# Minibinder changes against a CdiA tRNA nuclease domain

The target is the tRNA nuclease CdiA C-terminal domain-containing protein from Veillonellaceae.

Target sequence: MENGKTFSRSVKDITDKYTNKNKPSTGKLVYDKDYDVNKNVEEVEIAKWIHENIGGNIKLLTAVNEQNKKTADYLWNGKLWDLKSITTEKSADSSIRKGVKQIADNPGGIILLFNGEKLDINLLKDKIIYRIRRSMSSGMEVLVLHDMKIVLSLRYGEI

Starting binder: MKKFLEEKYVVDALFFILDILKKKGVRVEIKTKKDLVKVIAKYMPEEELAELKESVEALRNNPLAKKYMKELLEEVEKIRKENQ

In silico complex, binder last:
């Protein structure tokens, strides 16, 4: 069944997957060969935060100099993830669009770091849903951080 | 198996055009790939068509689906050029 009746792709709120933990972090935080920590300060800080507060195996990936292709920032639990910093909810659309291309070889998700002073969570959620439904990237997630807290996580598809 | 792949990417492509159809008040029935091709060719603005092409190029983890969608987009372009 198709065309919006009984079989359709959905976006699920999976925030509880990431917030219901009172355990020490598990897994390893490692750096790719030749990783330049001085050029990637924010990516390093967020990776450390994720490792400490969520856990899992996280590898910070060295950028590969290939013809106009950008690499993802992380391999996290075996899938590609990219960090995007935004200051407005409307910027989520373009940032996720770019990140989908960066994770395309093995999509895990996008970490959205919201650096604006005041977050309209409903507007941001709408922007994320709009874009990830258009990603064709089943199983990808968007994890939103604001004030170093997990405020929202959404997953596209039926995984 | 072949039909399930076709149906899946029909649904994905609908997200690109559903907003447009709603805004235009257009009521069309999309049951097949051919229907979707005709609707995209007739109603989808060039900017959204470019976004659809971009999403298809990002399907590196599913090359059969990518090939299928590229063929769909070629059919769309053929119809649009014939209607100019």
């Amino acid at each position: 069944m198709e065309n919006g009746k009984t079989f359709s792709r959905s976006v699920k709120d999976i925030t509880d997957k990431y917030t219901n933990k009172n355990k020490p972090s598990t897994g390893k935080l490692v750096y790719d060969k030749d990783y330049d920590v001085n050029k990637n300060v924010e990516e390093v800080e967020i990776a450390k935060w994720i490792h400490e507060n969520i856990g899992g195996n996280i590898k910070l990936l060295t950028a590969v100099n290939e013809q106009n292709k950008k690499t993802a920032d992380y391999l996290w639990n075996g899938k590609l993830w990219d960090l995007k910093s935004i200051t407005t909810e409307k910027s989520a659309d373009s940032s996720i669009r770019k990140g989908v291309k960066q994770i395309a070889d093995n999509p895990g998700g996008i970490i959205l770091l919201f650096n604006g002073e005041k977050l309209d969570i409903n507007l941001l959620k709408d922007k994320i849903i709009y874009r990830i439904r258009r990603s064709m990237s089943s199983g990808m997630e968007v994890l939103v951080l604001h004030d170093m807290k997990i405020v929202l996580s959404l997953r596209y598809g039926e995984i | 198996m072949k039909k399930f792949l076709e149906e899946k990417y029909v649904v994905d492509a609908l997200f690109f055009i559903l907003d447009i159809l709603k805004k235009k008040g257009v009521r069309v029935e999309i049951k097949t790939k051919k229907d979707l091709v005709k609707v995209i060719a007739k109603y989808m603005p060039e900017e959204e068509l470019a976004e659809l092409k971009e999403s298809v190029e990002a399907l590196r983890n599913n090359p059969l689906a990518k090939k299928y969608m590229k063929e769909l987009l070629e059919e769309v372009e053929k119809i649009r050029k014939e209607n100019q």

All structures and binding effects here are model predictions, and experiments might show otherwise.

## F15→Y and E54→M

Binder F15, in helix 1, rests against target R133 and makes a backbone hydrogen bond to R134. Binder E54, in helix 3, forms salt bridges with target R97 and K101. Here's the takeaway for this pair: predicted binding deteriorates sharply from the baseline, the starting binder. The candidate cannot be placed reliably. Methionine gives up the charge pairing, a plausible cost, though tyrosine may contribute too.

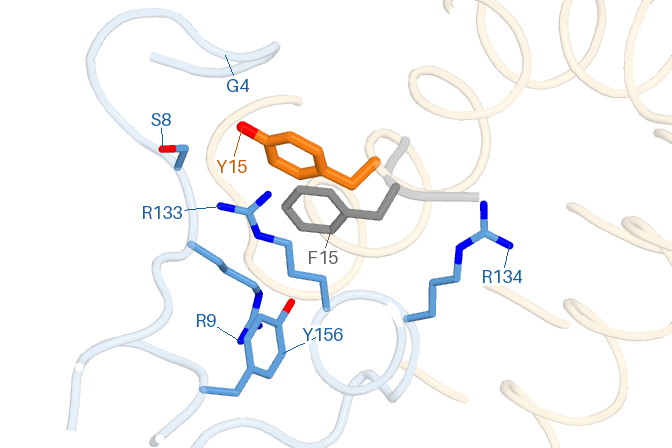
F15→Y laid onto the baseline pose, with the old side chain gray, the new one orange and target residues, including R9, R133 and R134, blue. These views use one predicted model apiece and draw its polar contacts as dashes; some don't hold up in repeat predictions, and the text doesn't count them.

## L14→R and F15→L

Both sit in binder helix 1, where L14 has no regular target contact and F15 lies against target R133. These changes appear to impair modeled binding. No dependable pose emerges, so contacts offer no explanation, though an added arginine may be unwelcome near this arginine-rich surface.

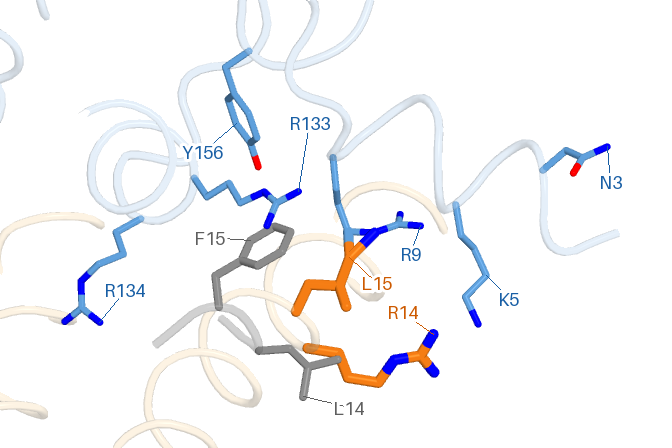
L14→R and F15→L near target R9, R133 and R134.

## F16→E and E54→M

Binder F16, in helix 1, leans on target R134, while E54 pairs with target R97 and K101. For this candidate, the model expects binding to fall steeply. Its placement is uncertain. Losing a hydrophobic contact, the salt bridges or both could be responsible.

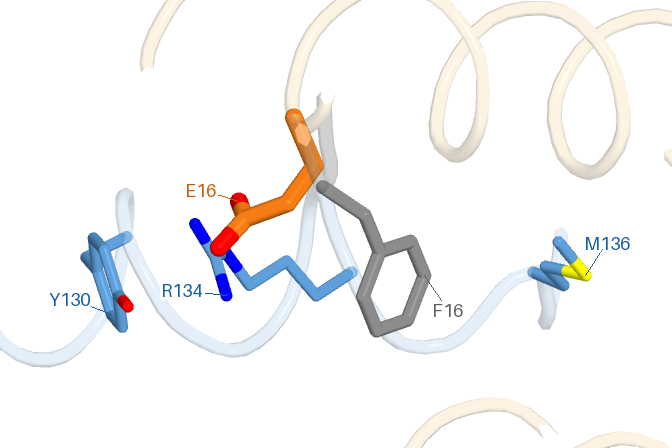
F16→E laid onto the baseline pose beside target Y130, R134 and M136.

## K8→Y and F15→L

Binder K8, in helix 1, makes no lasting contact, and F15 meets target R133 and R134. In prediction, this variant looks like a much worse binder than the baseline. It has no trustworthy pose to explain why. F15→L now figures in two setbacks, but never alone.

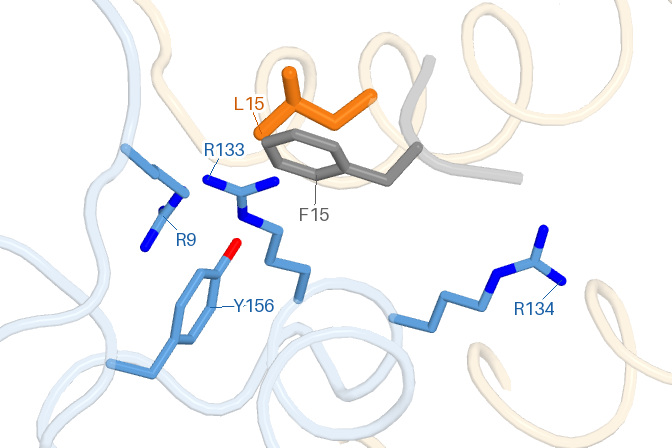
F15→L laid onto the baseline pose near target R9, R133, R134 and Y156.

## F15→D and A58→L

Binder F15 sits against target R133, and A58, in helix 3, only grazes target V100 and A104. Carrying these changes, the binder is predicted to bind better, and it becomes the baseline. Binder D15 forms a salt bridge with target R133, as does nearby binder D19, while L58 settles against target K101 and A104. Charge pairing and fuller packing may both help.

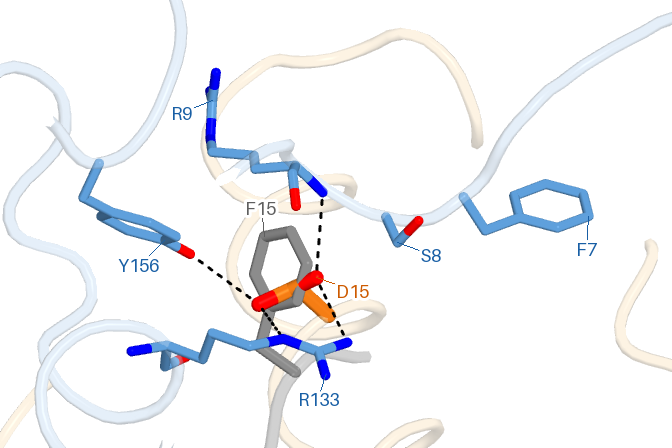
F15→D, with the old binder laid onto the new pose, near target R9, R133 and Y156.

## K8→P and F16→S

In this baseline, binder K8 touches the like-charged target R9, and F16 rests on target R134. The takeaway here is that predicted binding deteriorates badly. The model finds no convincing placement. Proline may disrupt helix 1, and serine offers little surface to replace the ring.

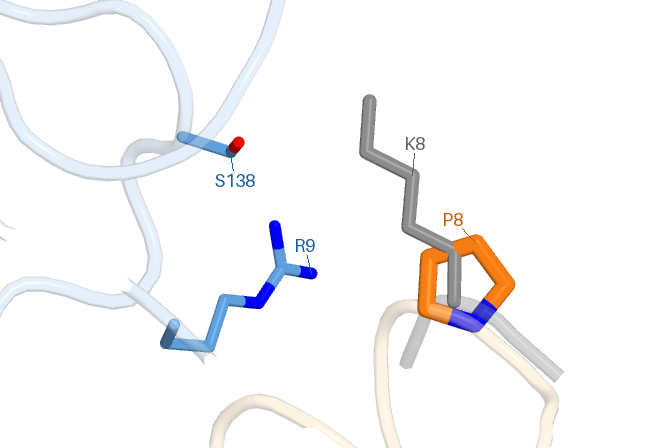
K8→P beside target R9 and S138.

## F16→L and L52→F

Binder F16 contacts target R134, while L52, in helix 3, just brushes target M136. This pair appears to enhance modeled binding greatly and is carried forward. Binder L16 reaches both target R133 and R134. Binder F52 and Y9 now lie against target M136, although binder D19 loses a salt bridge to target R134. Better burial of the hydrophobic methionine is a plausible reason, but neither change is tested alone.

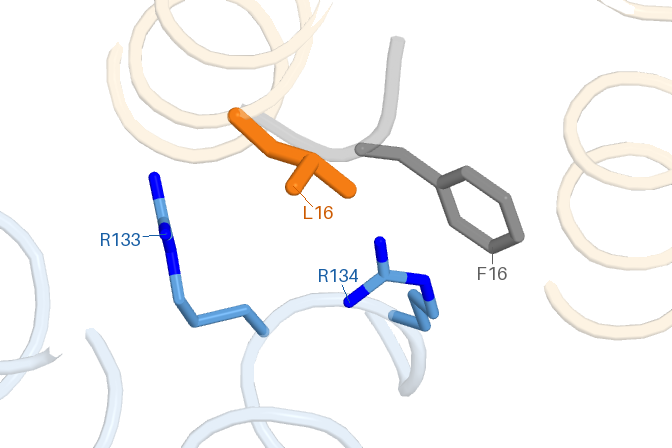
F16→L against target R133 and R134.

## D19→E and L58→N

Binder D19, in helix 1, touches and forms a salt bridge with target R133, and L58 lies along target K101. The model expects binding to drop substantially. Binder E19 keeps the bridge but loses the close packing, N58 still meets target K101, and binder D15 loses hydrogen bonds to target S10 and R133. The longer acid may disturb helix 1, or polar asparagine may suit the lysine's hydrocarbon stem less well.

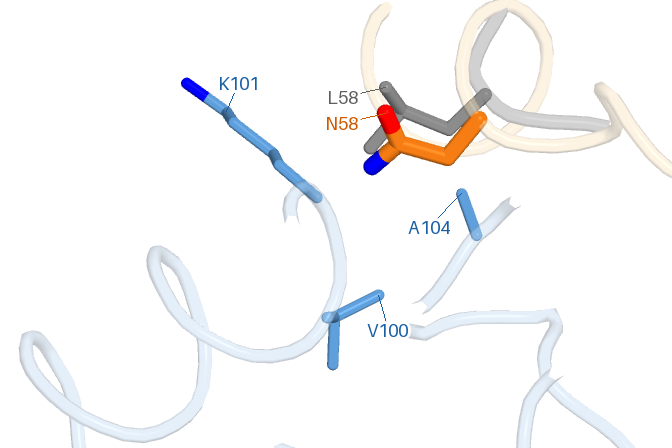
L58→N near target V100, K101 and A104.

## D12→G and L16→F

Binder D12, in helix 1, touches target S10 and Y156 and hydrogen-bonds to S138. Binder L16 spans target R133 and R134. As modeled, the variant looks far weaker than the baseline. The pose moves, with binder F16 against target R134 and M136 and G12 scarcely reaching the target. Glycine removes a hydrogen-bonding side chain and tends to loosen helices, making it the likelier culprit.

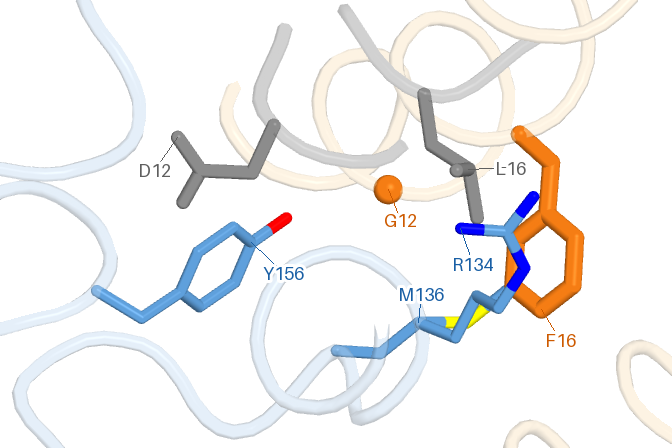
D12→G and L16→F, with the old binder laid onto the new pose, near target R134, M136 and Y156.

## I20→D and L59→W

Binder I20, in helix 1, skims target R134, and L59, in the loop after helix 3, sits against target M136. With these changes, the binder is expected to bind far worse. Binder D20 gains a salt bridge to target R134, and W59 hydrogen-bonds to that residue's backbone while still touching M136. However, the pose shifts and binder D15 loses its bridge to target R133. Tryptophan's bulk or the added charge may displace a better arrangement.

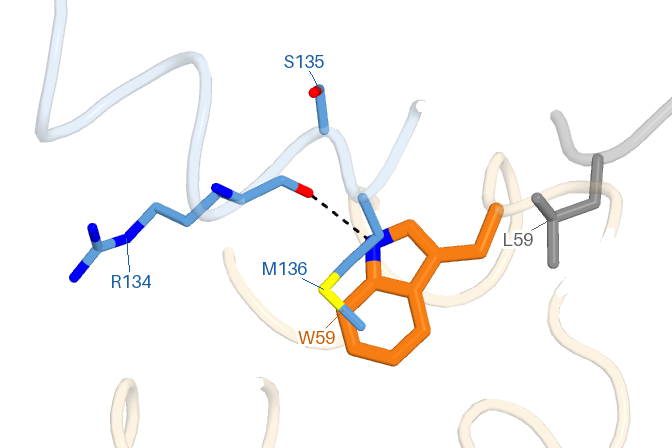
L59→W beside target R134, S135 and M136.

## L16→F and I20→V

Binder L16 contacts target R133 and R134, while I20 makes only glancing contact with R134. The takeaway for this pair is that predicted binding improves, making it the new baseline. Binder F16 rests on target R134, and V20 remains peripheral. The pose shifts, and binder K8 gains hydrogen bonds to target R9 and S138, which may explain the gain. Since L16→F is compatible with improvement here, D12→G looks more responsible for the earlier loss.

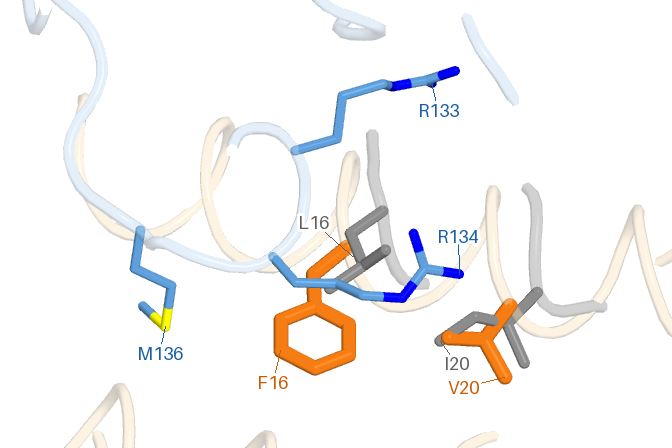
L16→F and I20→V, with the old binder laid onto the new pose, near target R133, R134 and M136.

## K8→Y and F16→E

Binder K8 now hydrogen-bonds to target R9 and S138, and F16 covers part of target R134. These changes appear to impair modeled binding severely, and the candidate has no reliable placement. Tyrosine may not reproduce the lysine's bonds, and glutamate again seems a poor substitute for hydrophobic packing, despite the arginine nearby.

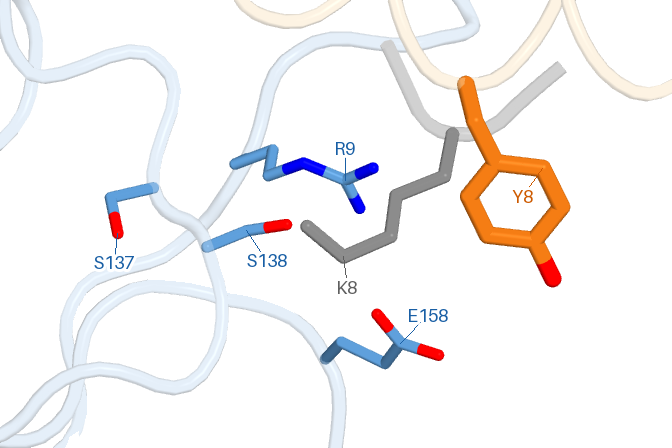
K8→Y laid onto the baseline pose near target R9, S137, S138 and E158.

## E51→D and F52→M

In helix 3, binder E51 forms salt bridges with target R97 and R131, and F52 presses against target M136. The model expects binding to fall a long way. Binder D51 keeps only the bridge to target R131, M52 still touches target M136, and binder K8 loses hydrogen bonds. Aspartate is probably too short to span both arginines, and flexible methionine may pack less firmly than a ring.

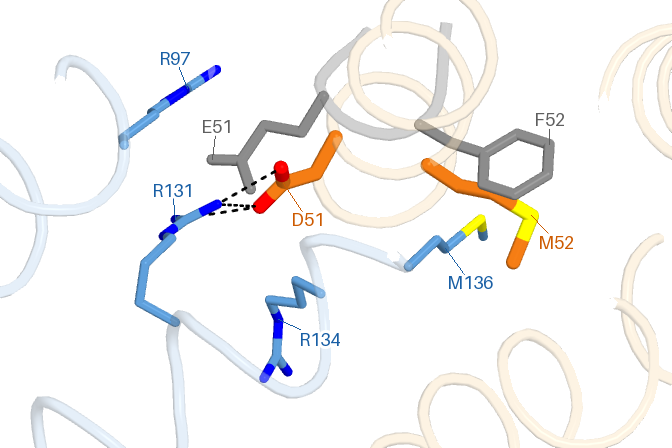
E51→D and F52→M near target R97, R131 and M136.

## E6→V and F16→Y

Binder E6, in the loop before helix 1, has no consistent contact, while F16 lies on target R134. This variant looks like a much poorer binder in the model. Binder V6 stays off the target, Y16 still meets target R134, and binder K8 and D12 lose some contact with target S138. The added hydroxyl may fit poorly, but the contacts do not clearly explain so large a drop.

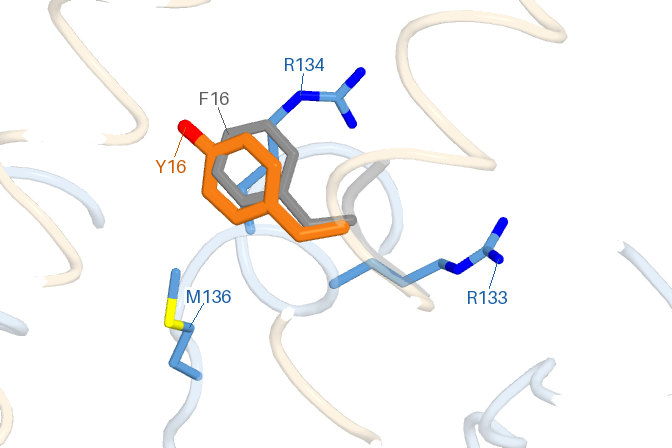
F16→Y beside target R133, R134 and M136.

## D12→Y and N61→R

Binder D12 forms a salt bridge with target R9 and hydrogen bonds with S138. Binder N61, in the loop after helix 3, lightly touches target A104 through P107. Carrying both changes, the binder is predicted to bind much worse than the baseline. Binder Y12 lies against target M136, Y156 and I159, and R61 hydrogen-bonds to the backbone of target D105. These additions apparently cannot replace the polar contacts lost by binder positions 8 and 12.

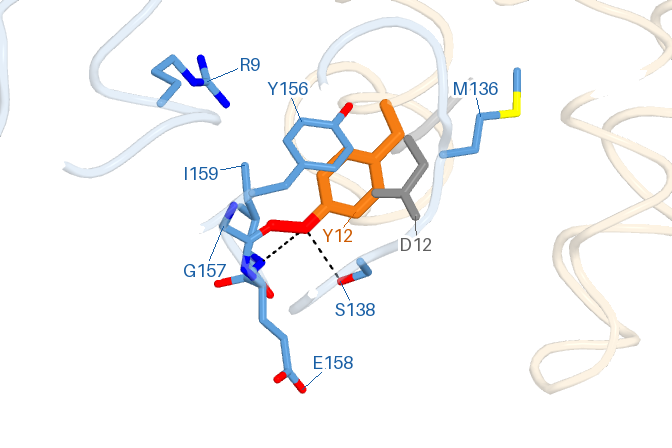
D12→Y among target R9, M136, S138, Y156 and I159.

## What the predictions favor

The best design carries F15→D, I20→V, L52→F and A58→L, with position 16 back to phenylalanine. Its interface is confidently modeled, and its predicted binding is far better than the starting binder's.

Final binder: MKKFLEEKYVVDALDFILDVLKKKGVRVEIKTKKDLVKVIAKYMPEEELAEFKESVELLRNNPLAKKYMKELLEEVEKIRKENQ

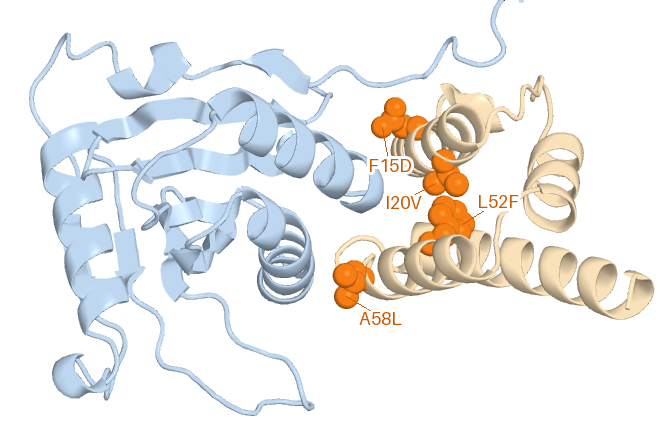
The final complex, with the target pale blue, the binder pale orange and side chains that differ from the start as orange spheres.

Because changes come in pairs, individual preferences remain inferences. The predictions favor acidic side chains facing the target's positive charges. In helix 1, binder D12 pairs with target R9, D15 with R133, and D19 with R133 and R134. In helix 3, the longer glutamates suit: binder E51 reaches target R97 and R131, and E54 reaches R97 and K101. Binder K8 and D12 also hydrogen-bond to target S138.

They equally favor hydrophobic packing: binder F52 and L59 around target M136, L58 against target V100, K101 and A104, and phenylalanine or leucine at binder position 16 against target R134.

The predictions argue against polar residues at binder positions 16 and 58, replacing K8 or D12, shortening E51, neutralizing E54, and putting proline or glycine in helix 1. Extra bulk or a new salt bridge, as with W59 and D20, seems a poor trade when it displaces existing contacts.